Interviewer: The target is a DUF3916 domain-containing protein from Bacillaceae: MNLLILPKGITGFVDNMEEKIDGQLFKKNCFDVMREVKGEVLKWEGPLYPYNYFKVHIRLKGELFYILLNEYYPYLAFVNKWEENVIEFTDLPALTKGFTEYYSILTKKELDLPFSNKGHDLEKVELKQAAYWQPRSIGEVIFNCWD

The starting design is a 94-residue minibinder: SDEEARRRFEALREIYRPFKKPLKQEIRKLAAGEEPLRSREEIEELIRRTREVVRRLRRRARRGGFPRELRRLLYAMADVLERLADYLDRLINQ

Computed backbone of the complex, before any changes:
Amino acid sequence: MNLLILPKGITGFVDNMEEKIDGQLFKKNCFDVMREVKGEVLKWEGPLYPYNYFKVHIRLKGELFYILLNEYYPYLAFVNKWEENVIEFTDLPALTKGFTEYYSILTKKELDLPFSNKGHDLEKVELKQAAYWQPRSIGEVIFNCWD
Amino acid sequence: SDEEARRRFEALREIYRPFKKPLKQEIRKLAAGEEPLRSREEIEELIRRTREVVRRLRRRARRGGFPRELRRLLYAMADVLERLADYLDRLINQ
């Protein structure tokens, strides 16, 4: 059994995290990868309150997708439908090679696994938020807009 | 003072928080094709009250004398609530 263990602070609710993802490097990497695969970056957004992730809107072979990257950990996901509280994760093999050097790419299968309050390295404050918001999946914890 | 501004900000955040969770709960149900938790009339009232909170947050952000950082957060809270209300409105009218 291959379990993803969520690390301390991934939710965005731990104050004074020592490190954050380098957003400018991520932006550069997004444009470089999209150029290589002949896609387009439509919009790049850094993490804005209350989101704990970067969100990049892209076009690839005439279809629209998003790339999400957690603010604190290099956990990257592909999305085919993003709405305020509904994220549909997908896999984009064409983009995997370009991003895997820098980021840990999470699959739809991993992201859709049920979330449990047990077995993770989350802080007490993070577990309290999870109890309130009741995320159903690992992906909803890694990429959230809690407050 | 900075302490007073933070206290006033926190009071507004307490107005914001109770609306966010019910909106998200109903959106999750309807987006998945499931029965909503509330009746149509209750959801319509939730939307109307949410839009009132949005107007109040924006008015207070504009007129409340908040430091720039807190003012930006108030606008962000209003924007999130507005998007949630608008999305829920679309879902119940499909």
């Amino acid at each position: 059994m291959n379990l993803l263990i969520l690390p301390k602070g991934i939710t965005g609710f731990v104050d004074n995290m020592e490190e954050k993802i380098d957003g400018q490097l991520f932006k550069k990497n997004c444009f470089d990868v999209m150029r290589e695969v002949k896609g387009e970056v439509l919009k790049w957004e850094g993490p804005l309150y209350p989101y704990n992730y970067f969100k990049v809107h892209i076009r690839l072979k005439g279809e629209l997708f998003y790339i999400l990257l957690n603010e604190y950990y290099p956990y990257l996901a592909f999305v085919n439908k993003w709405e305020e509280n509904v994220i549909e994760f997908t896999d984009l093999p064409a983009l995997t090679k370009g991003f895997t050097e820098y980021y840990s790419i999470l699959t739809k299968k991993e992201l859709d696994l049920p979330f449990s309050n047990k077995g993770h390295d989350l802080e007490k404050v993070e577990l309290k938020q999870a109890a309130y918001w009741q995320p159903r999946s690992i992906g909803e914890v890694i990429f959230n807009c809690w407050d | 003072s900075d302490e007073e501004a933070r206290r006033r900000f926190e009071a507004l955040r307490e107005i914001y928080r109770p609306f966010k969770k019910p909106l998200k709960q109903e959106i999750r149900k309807l987006a998945a094709g499931e029965e909503p938790l509330r009746s149509r009339e209750e959801i319509e009232e939730l939307i109307r009250r949410t839009r009132e909170v949005v107007r109040r947050l924006r008015r207070r952000a504009r007129r409340g004398g908040f430091p720039r950082e807190l003012r930006r957060l108030l606008y962000a809270m209003a924007d999130v609530l507005e998007r949630l209300a608008d999305y829920l409105d679309r879902l119940i009218n499909q």

Where do they meet?

Designer: Binder helix 1 lies against target Y132, W133, R136 and the tail from C145 to D147. Helix 3 covers target Y49, P50 and the acidic pair E83 and E84. Every structure and outcome here is computed, not measured.

Interviewer: If a variant with binder edits K24E and R83W were built, would it beat the start?

Designer: Probably not; it would fall short. Binder K24 rests against target N85 and W133, and binder R83 forms a salt bridge with target E84. The variant has no reliable placement, perhaps because it sheds positive charge beside an acidic surface.

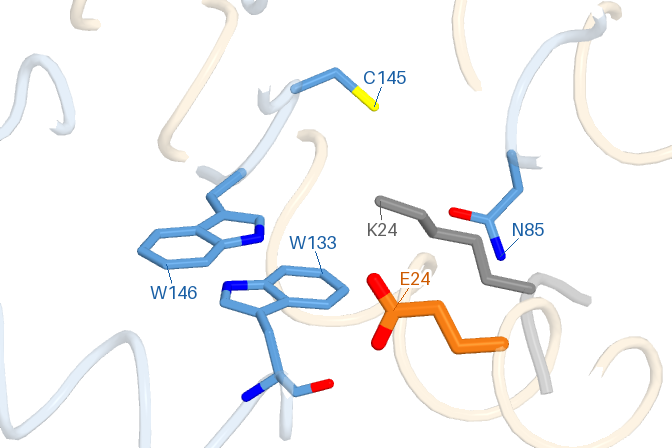
K24E is overlaid on the earlier pose, with the old side chain gray, the new one orange and target N85, W133 and C145 blue. In every panel, a dashed line is a polar contact in that particular model; the discussion ignores those that don't recur across predictions.

Interviewer: With R17M, R28E and L73Y, is binding expected to go down?

Designer: Yes, it is predicted to drop. Binder R17 grazes target Y132 and D147, R28 pairs with target E140, and L73 touches target Y49. No convincing complex emerges afterward. Charge reversal near E140 could contribute, but the edits aren't separated.

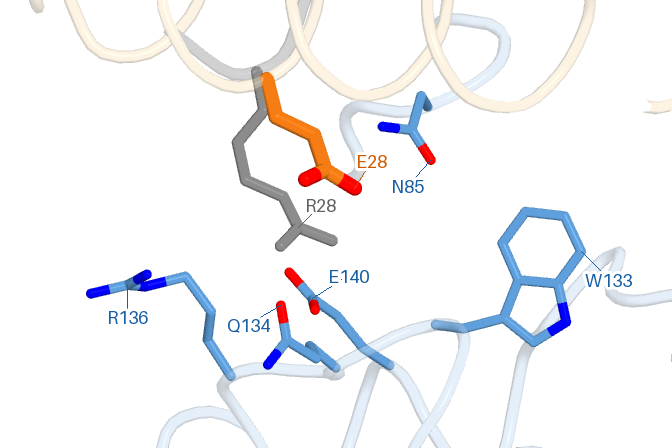
R28E is overlaid on the earlier pose near target Q134, R136 and E140.

Interviewer: What do you predict for Y87N?

Designer: Probably weaker engagement. The binder's ring leans on target E83, and with asparagine the docking becomes uncertain. The smaller side chain may not cover that surface.

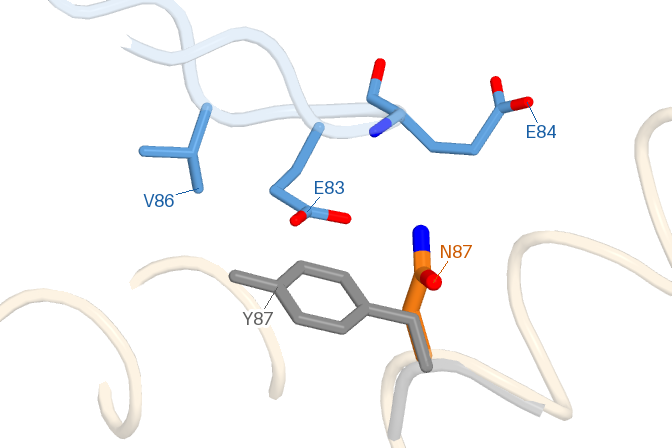
Y87N is overlaid on the earlier pose near target E83, E84 and V86.

Interviewer: Is M77Q with L84F enhancing, neutral or detrimental for predicted affinity?

Designer: Enhancing, as modelled, so this becomes the current lead. Binder position 77 trades packing against target Y49 for a hydrogen bond to target D147, while F84 reaches beyond target E84 to N85 and C145. Binder Y16 also gains a bond to target D147, and binder R17 engages target Y132.

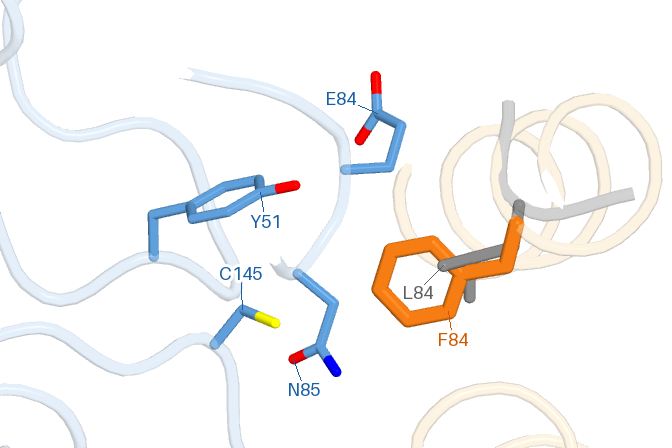
L84F is shown with target E84, N85 and C145.

Interviewer: Would an R13N variant outdo the current lead?

Designer: Probably not; it would fall far short. Binder R13 makes a salt bridge with target D147. Asparagine is shorter and neutral, which may explain why the binder no longer finds a dependable position.

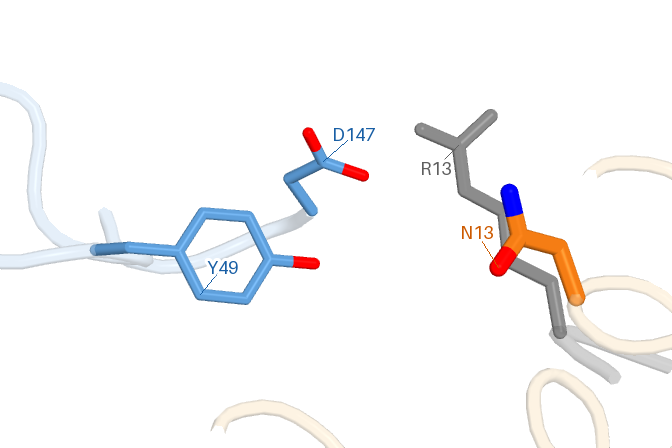
R13N is shown with target Y49 and D147.

Interviewer: Does modelled binding fall after the reversal F84L?

Designer: No, predicted binding rises, and this is now the current lead. Leucine keeps only the contact with target E84, but binder Q77 gains packing and a hydrogen bond with target Y49, and binder V80 reaches target Y51. That apparently outweighs losses such as binder Y16's bond to target D147. Only M77Q now differs from the start, so that edit helps by itself.

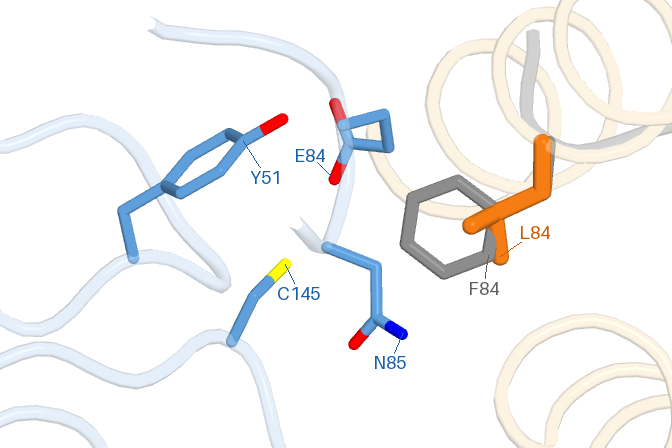
F84L is shown with target Y51, E84, N85 and C145.

Interviewer: What should P18G, K24M and L84F do together?

Designer: They are predicted to give much stronger engagement, and all three enter the current lead. Binder M24 loses lysine's side-chain bond to target N85, keeps the backbone bond, and nestles against target N85, W133 and now C145. Binder F84 adds target N85, while G18 only brushes target Y132. Around target D147, binder R13 swaps its salt bridge for a bond to the backbone, and binder Y16 and R17 gain hydrogen bonds as K20 and Q77 lose theirs. Methionine plausibly suits the nonpolar tryptophan and cysteine. Since phenylalanine just fared worse than leucine, it may depend on its companions or simply be carried along.

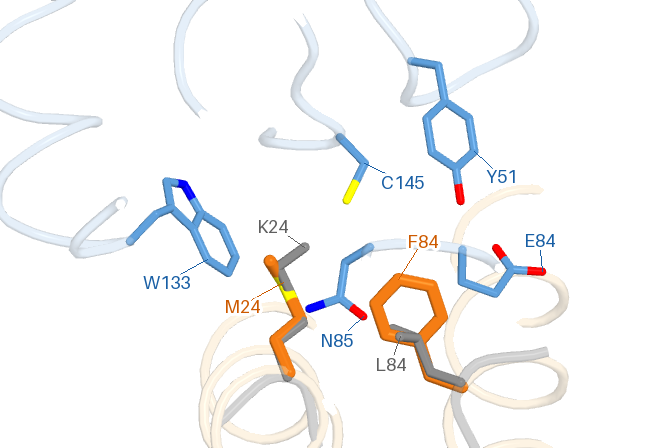
K24M and L84F are shown with target E84, N85, W133 and C145.

Interviewer: How would you classify I27R, R83K and Y87W?

Designer: Detrimental to predicted affinity. Binder R27 and W87 both gain hydrogen bonds to target E83. However, binder K83 lacks arginine's salt bridge to target E84, and binder R90 loses its own to target E83. The new bonds seem not to compensate.

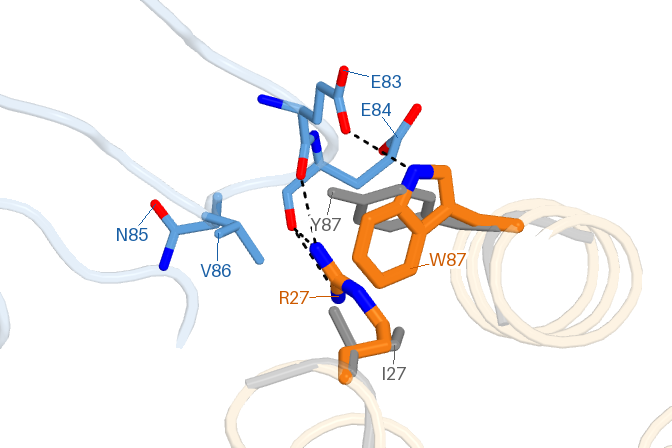
Y87W and I27R are shown with target E83, E84, N85 and V86.

Interviewer: Would a variant with L73I and R83M be predicted to bind better than the current lead?

Designer: Probably not; it would trail. Binder I73 still touches target Y49, and M83 still touches target E84, but without a charge to pair with it. Binder R90's bridge disappears again, though binder Y87 gains a bond to target E83.

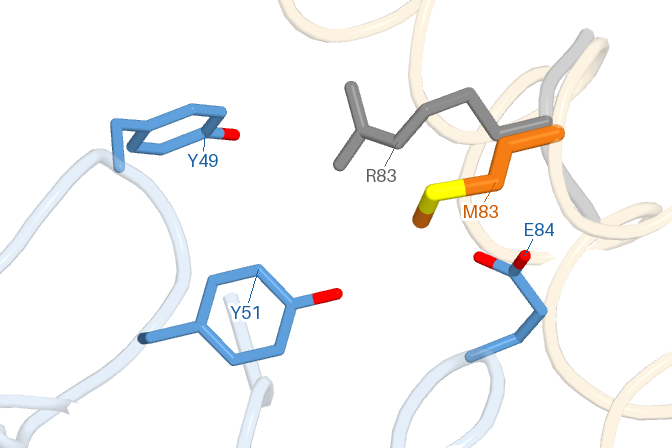
R83M is shown with target Y49, Y51 and E84.

Interviewer: Is A31L expected to lower binding?

Designer: Yes, sharply, in the prediction. Binder A31 sits against target V86, and with leucine the complex is no longer reliably modelled. There is probably too little room for a larger side chain.

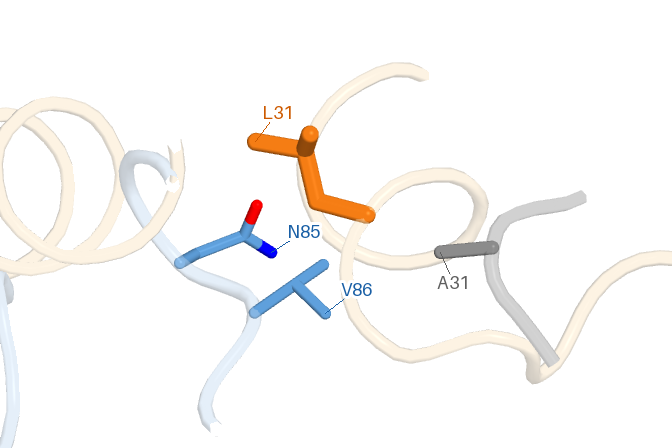
A31L is overlaid on the earlier pose near target N85 and V86.

Interviewer: What is predicted to follow from E34D with Q77N?

Designer: Probably much weaker engagement. Each edit shortens a side chain by one carbon. Binder loop residue 34 loses its salt bridge to target R136, and N77 keeps the hydrogen bond to target Y49 but loses the packing. Binder M24 also leaves target C145. Reach seems to matter even when the chemistry is conserved.

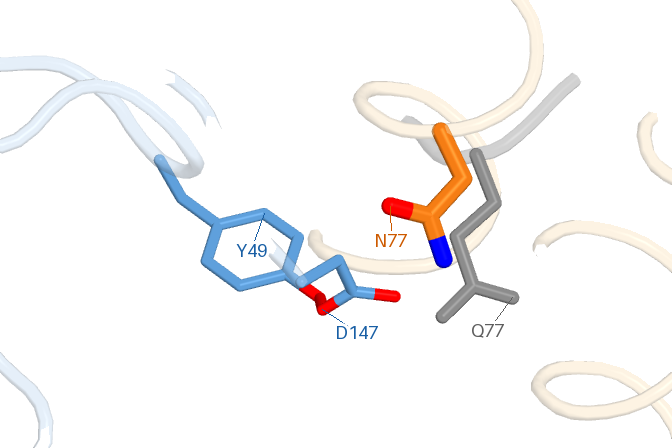
Q77N is shown with target Y49 and D147.

Interviewer: Are R28K, Q77M and Y87R together enhancing, neutral or detrimental?

Designer: Detrimental, as computed. Binder K28 and R87 gain salt bridges to target E140 and E83, respectively, but binder R90 loses its bridge, and M77 cannot make glutamine's hydrogen bond to target Y49. That fits glutamine's earlier advantage without proving the cause.

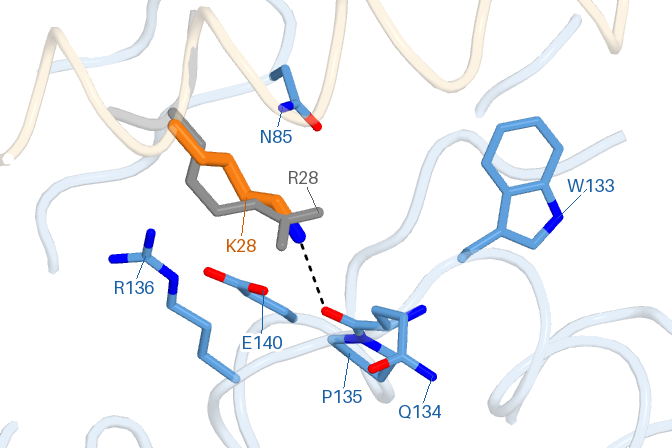
R28K is shown with target Q134, R136 and E140.

Interviewer: Would a variant with K21L, E34R and F84Y beat the current lead?

Designer: Probably not; it would lag far behind. Binder L21 touches target Y132 and W133 but gives up lysine's bond to the Y132 backbone. Binder R34 loses the pairing with target R136, which now shares its charge, and Y84 loses contact with target N85.

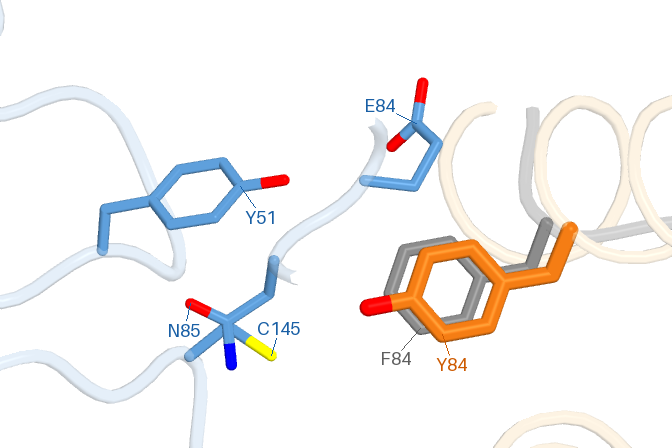
F84Y is shown with target E84, N85 and C145.

Interviewer: Is predicted binding reduced by F84Y with R90Y?

Designer: Yes, it is expected to fall. Binder Y84 again keeps target E84 but misses N85, and Y90 replaces the salt bridge to target E83 with no lasting contact. Either edit could be responsible.

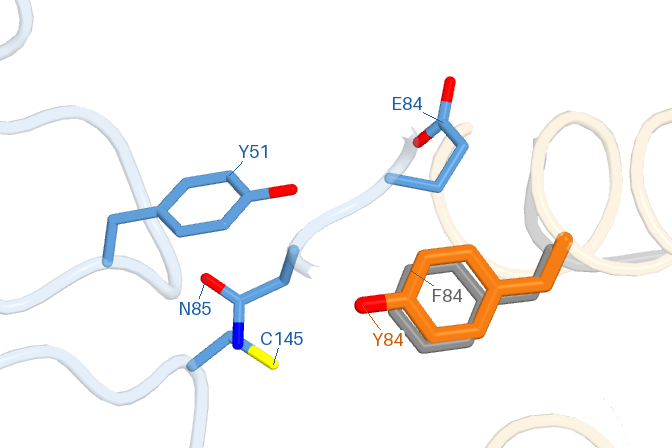
F84Y is shown beside target Y51, E84 and N85.

Interviewer: What is your prediction for Y16F, R28E and A76Y?

Designer: Probably much weaker engagement, with no trustworthy placement. Binder F16 lacks the hydroxyl that bonds to target D147, E28 replaces an arginine that bonds to the backbone of target Q134, and Y76 adds bulk where alanine meets target Y49. Any of these might hurt.

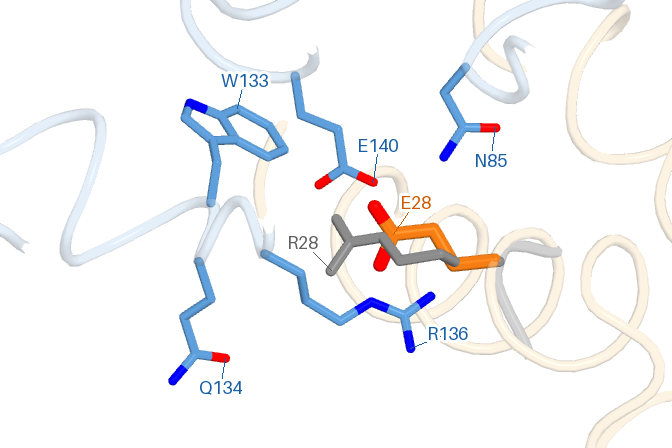
R28E is overlaid on the earlier pose beside target W133, Q134, R136 and E140.

Interviewer: How do you classify R83Y?

Designer: Strongly detrimental to modelled affinity. Tyrosine still touches target E84, but the salt bridge goes, as does the one from binder R90 to target E83. This single edit suggests that packing cannot substitute for arginine's charge pairing.

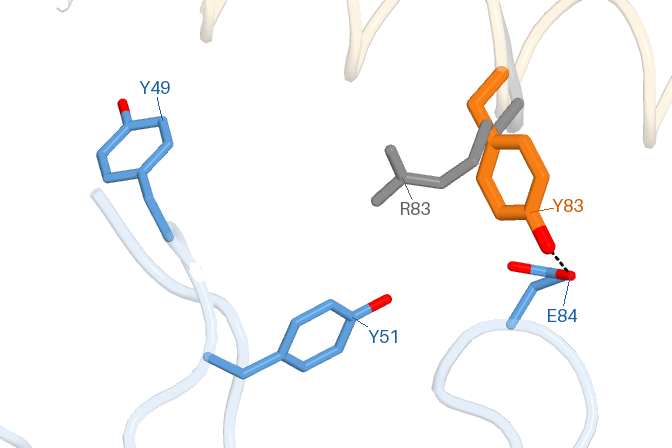
R83Y is shown with target Y49, Y51 and E84.

Interviewer: Would an I27F variant be expected to bind better than the current lead?

Designer: Probably not; they'd be about even, so isoleucine stays. Binder I27 only skims target N85 and V86. The ring settles against V86, but binder M24 loses packing with target N85 and binder R28 loses its bond to target Q134, perhaps cancelling the gain.

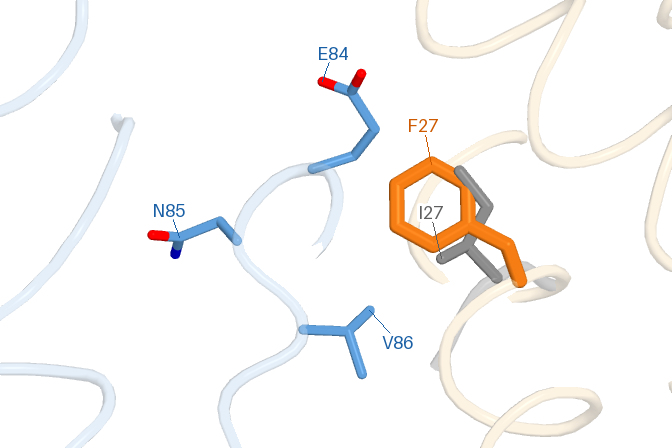
I27F is shown with target E84, N85 and V86.

Interviewer: Which design comes out best overall?

Designer: The one carrying P18G, K24M, M77Q and L84F, predicted to bind far better than the start: SDEEARRRFEALREIYRGFKKPLMQEIRKLAAGEEPLRSREEIEELIRRTREVVRRLRRRARRGGFPRELRRLLYAQADVLERFADYLDRLINQ

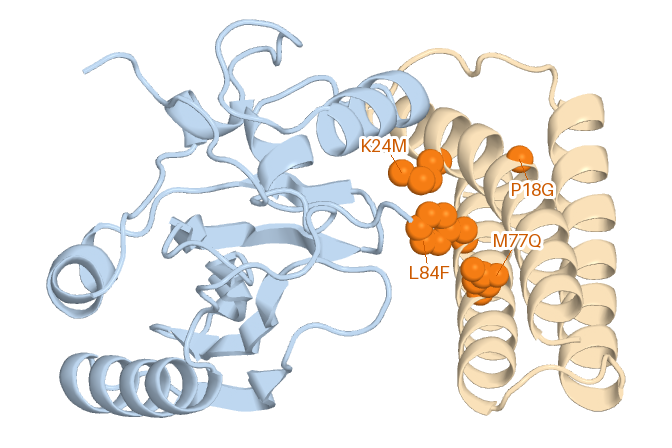
The final complex shows the target in pale blue and the binder in pale orange, with side chains changed from the start as orange spheres.

Interviewer: So what does this target want from a binder?

Designer: The predictions favor arginines facing its acids: binder R83 at target E84, R90 at target E83, and R13 at target D147. They also favor glutamine at binder position 77 for target Y49, tyrosine at 87 over target E83, and a small residue at 31 beside target V86.

With less certainty, because the edits come in groups, they favor binder M24 against target W133 and C145, E34 reaching target R136, and hydrogen-bond donors at binder positions 16, 21 and 28. Binder position 84 takes leucine or phenylalanine, with no isolated benefit from the ring. They argue against crowding binder position 31, putting acids at 24 or 28, shortening the side chains that reach across the interface, and giving up the salt bridges on helix 3 for packing alone.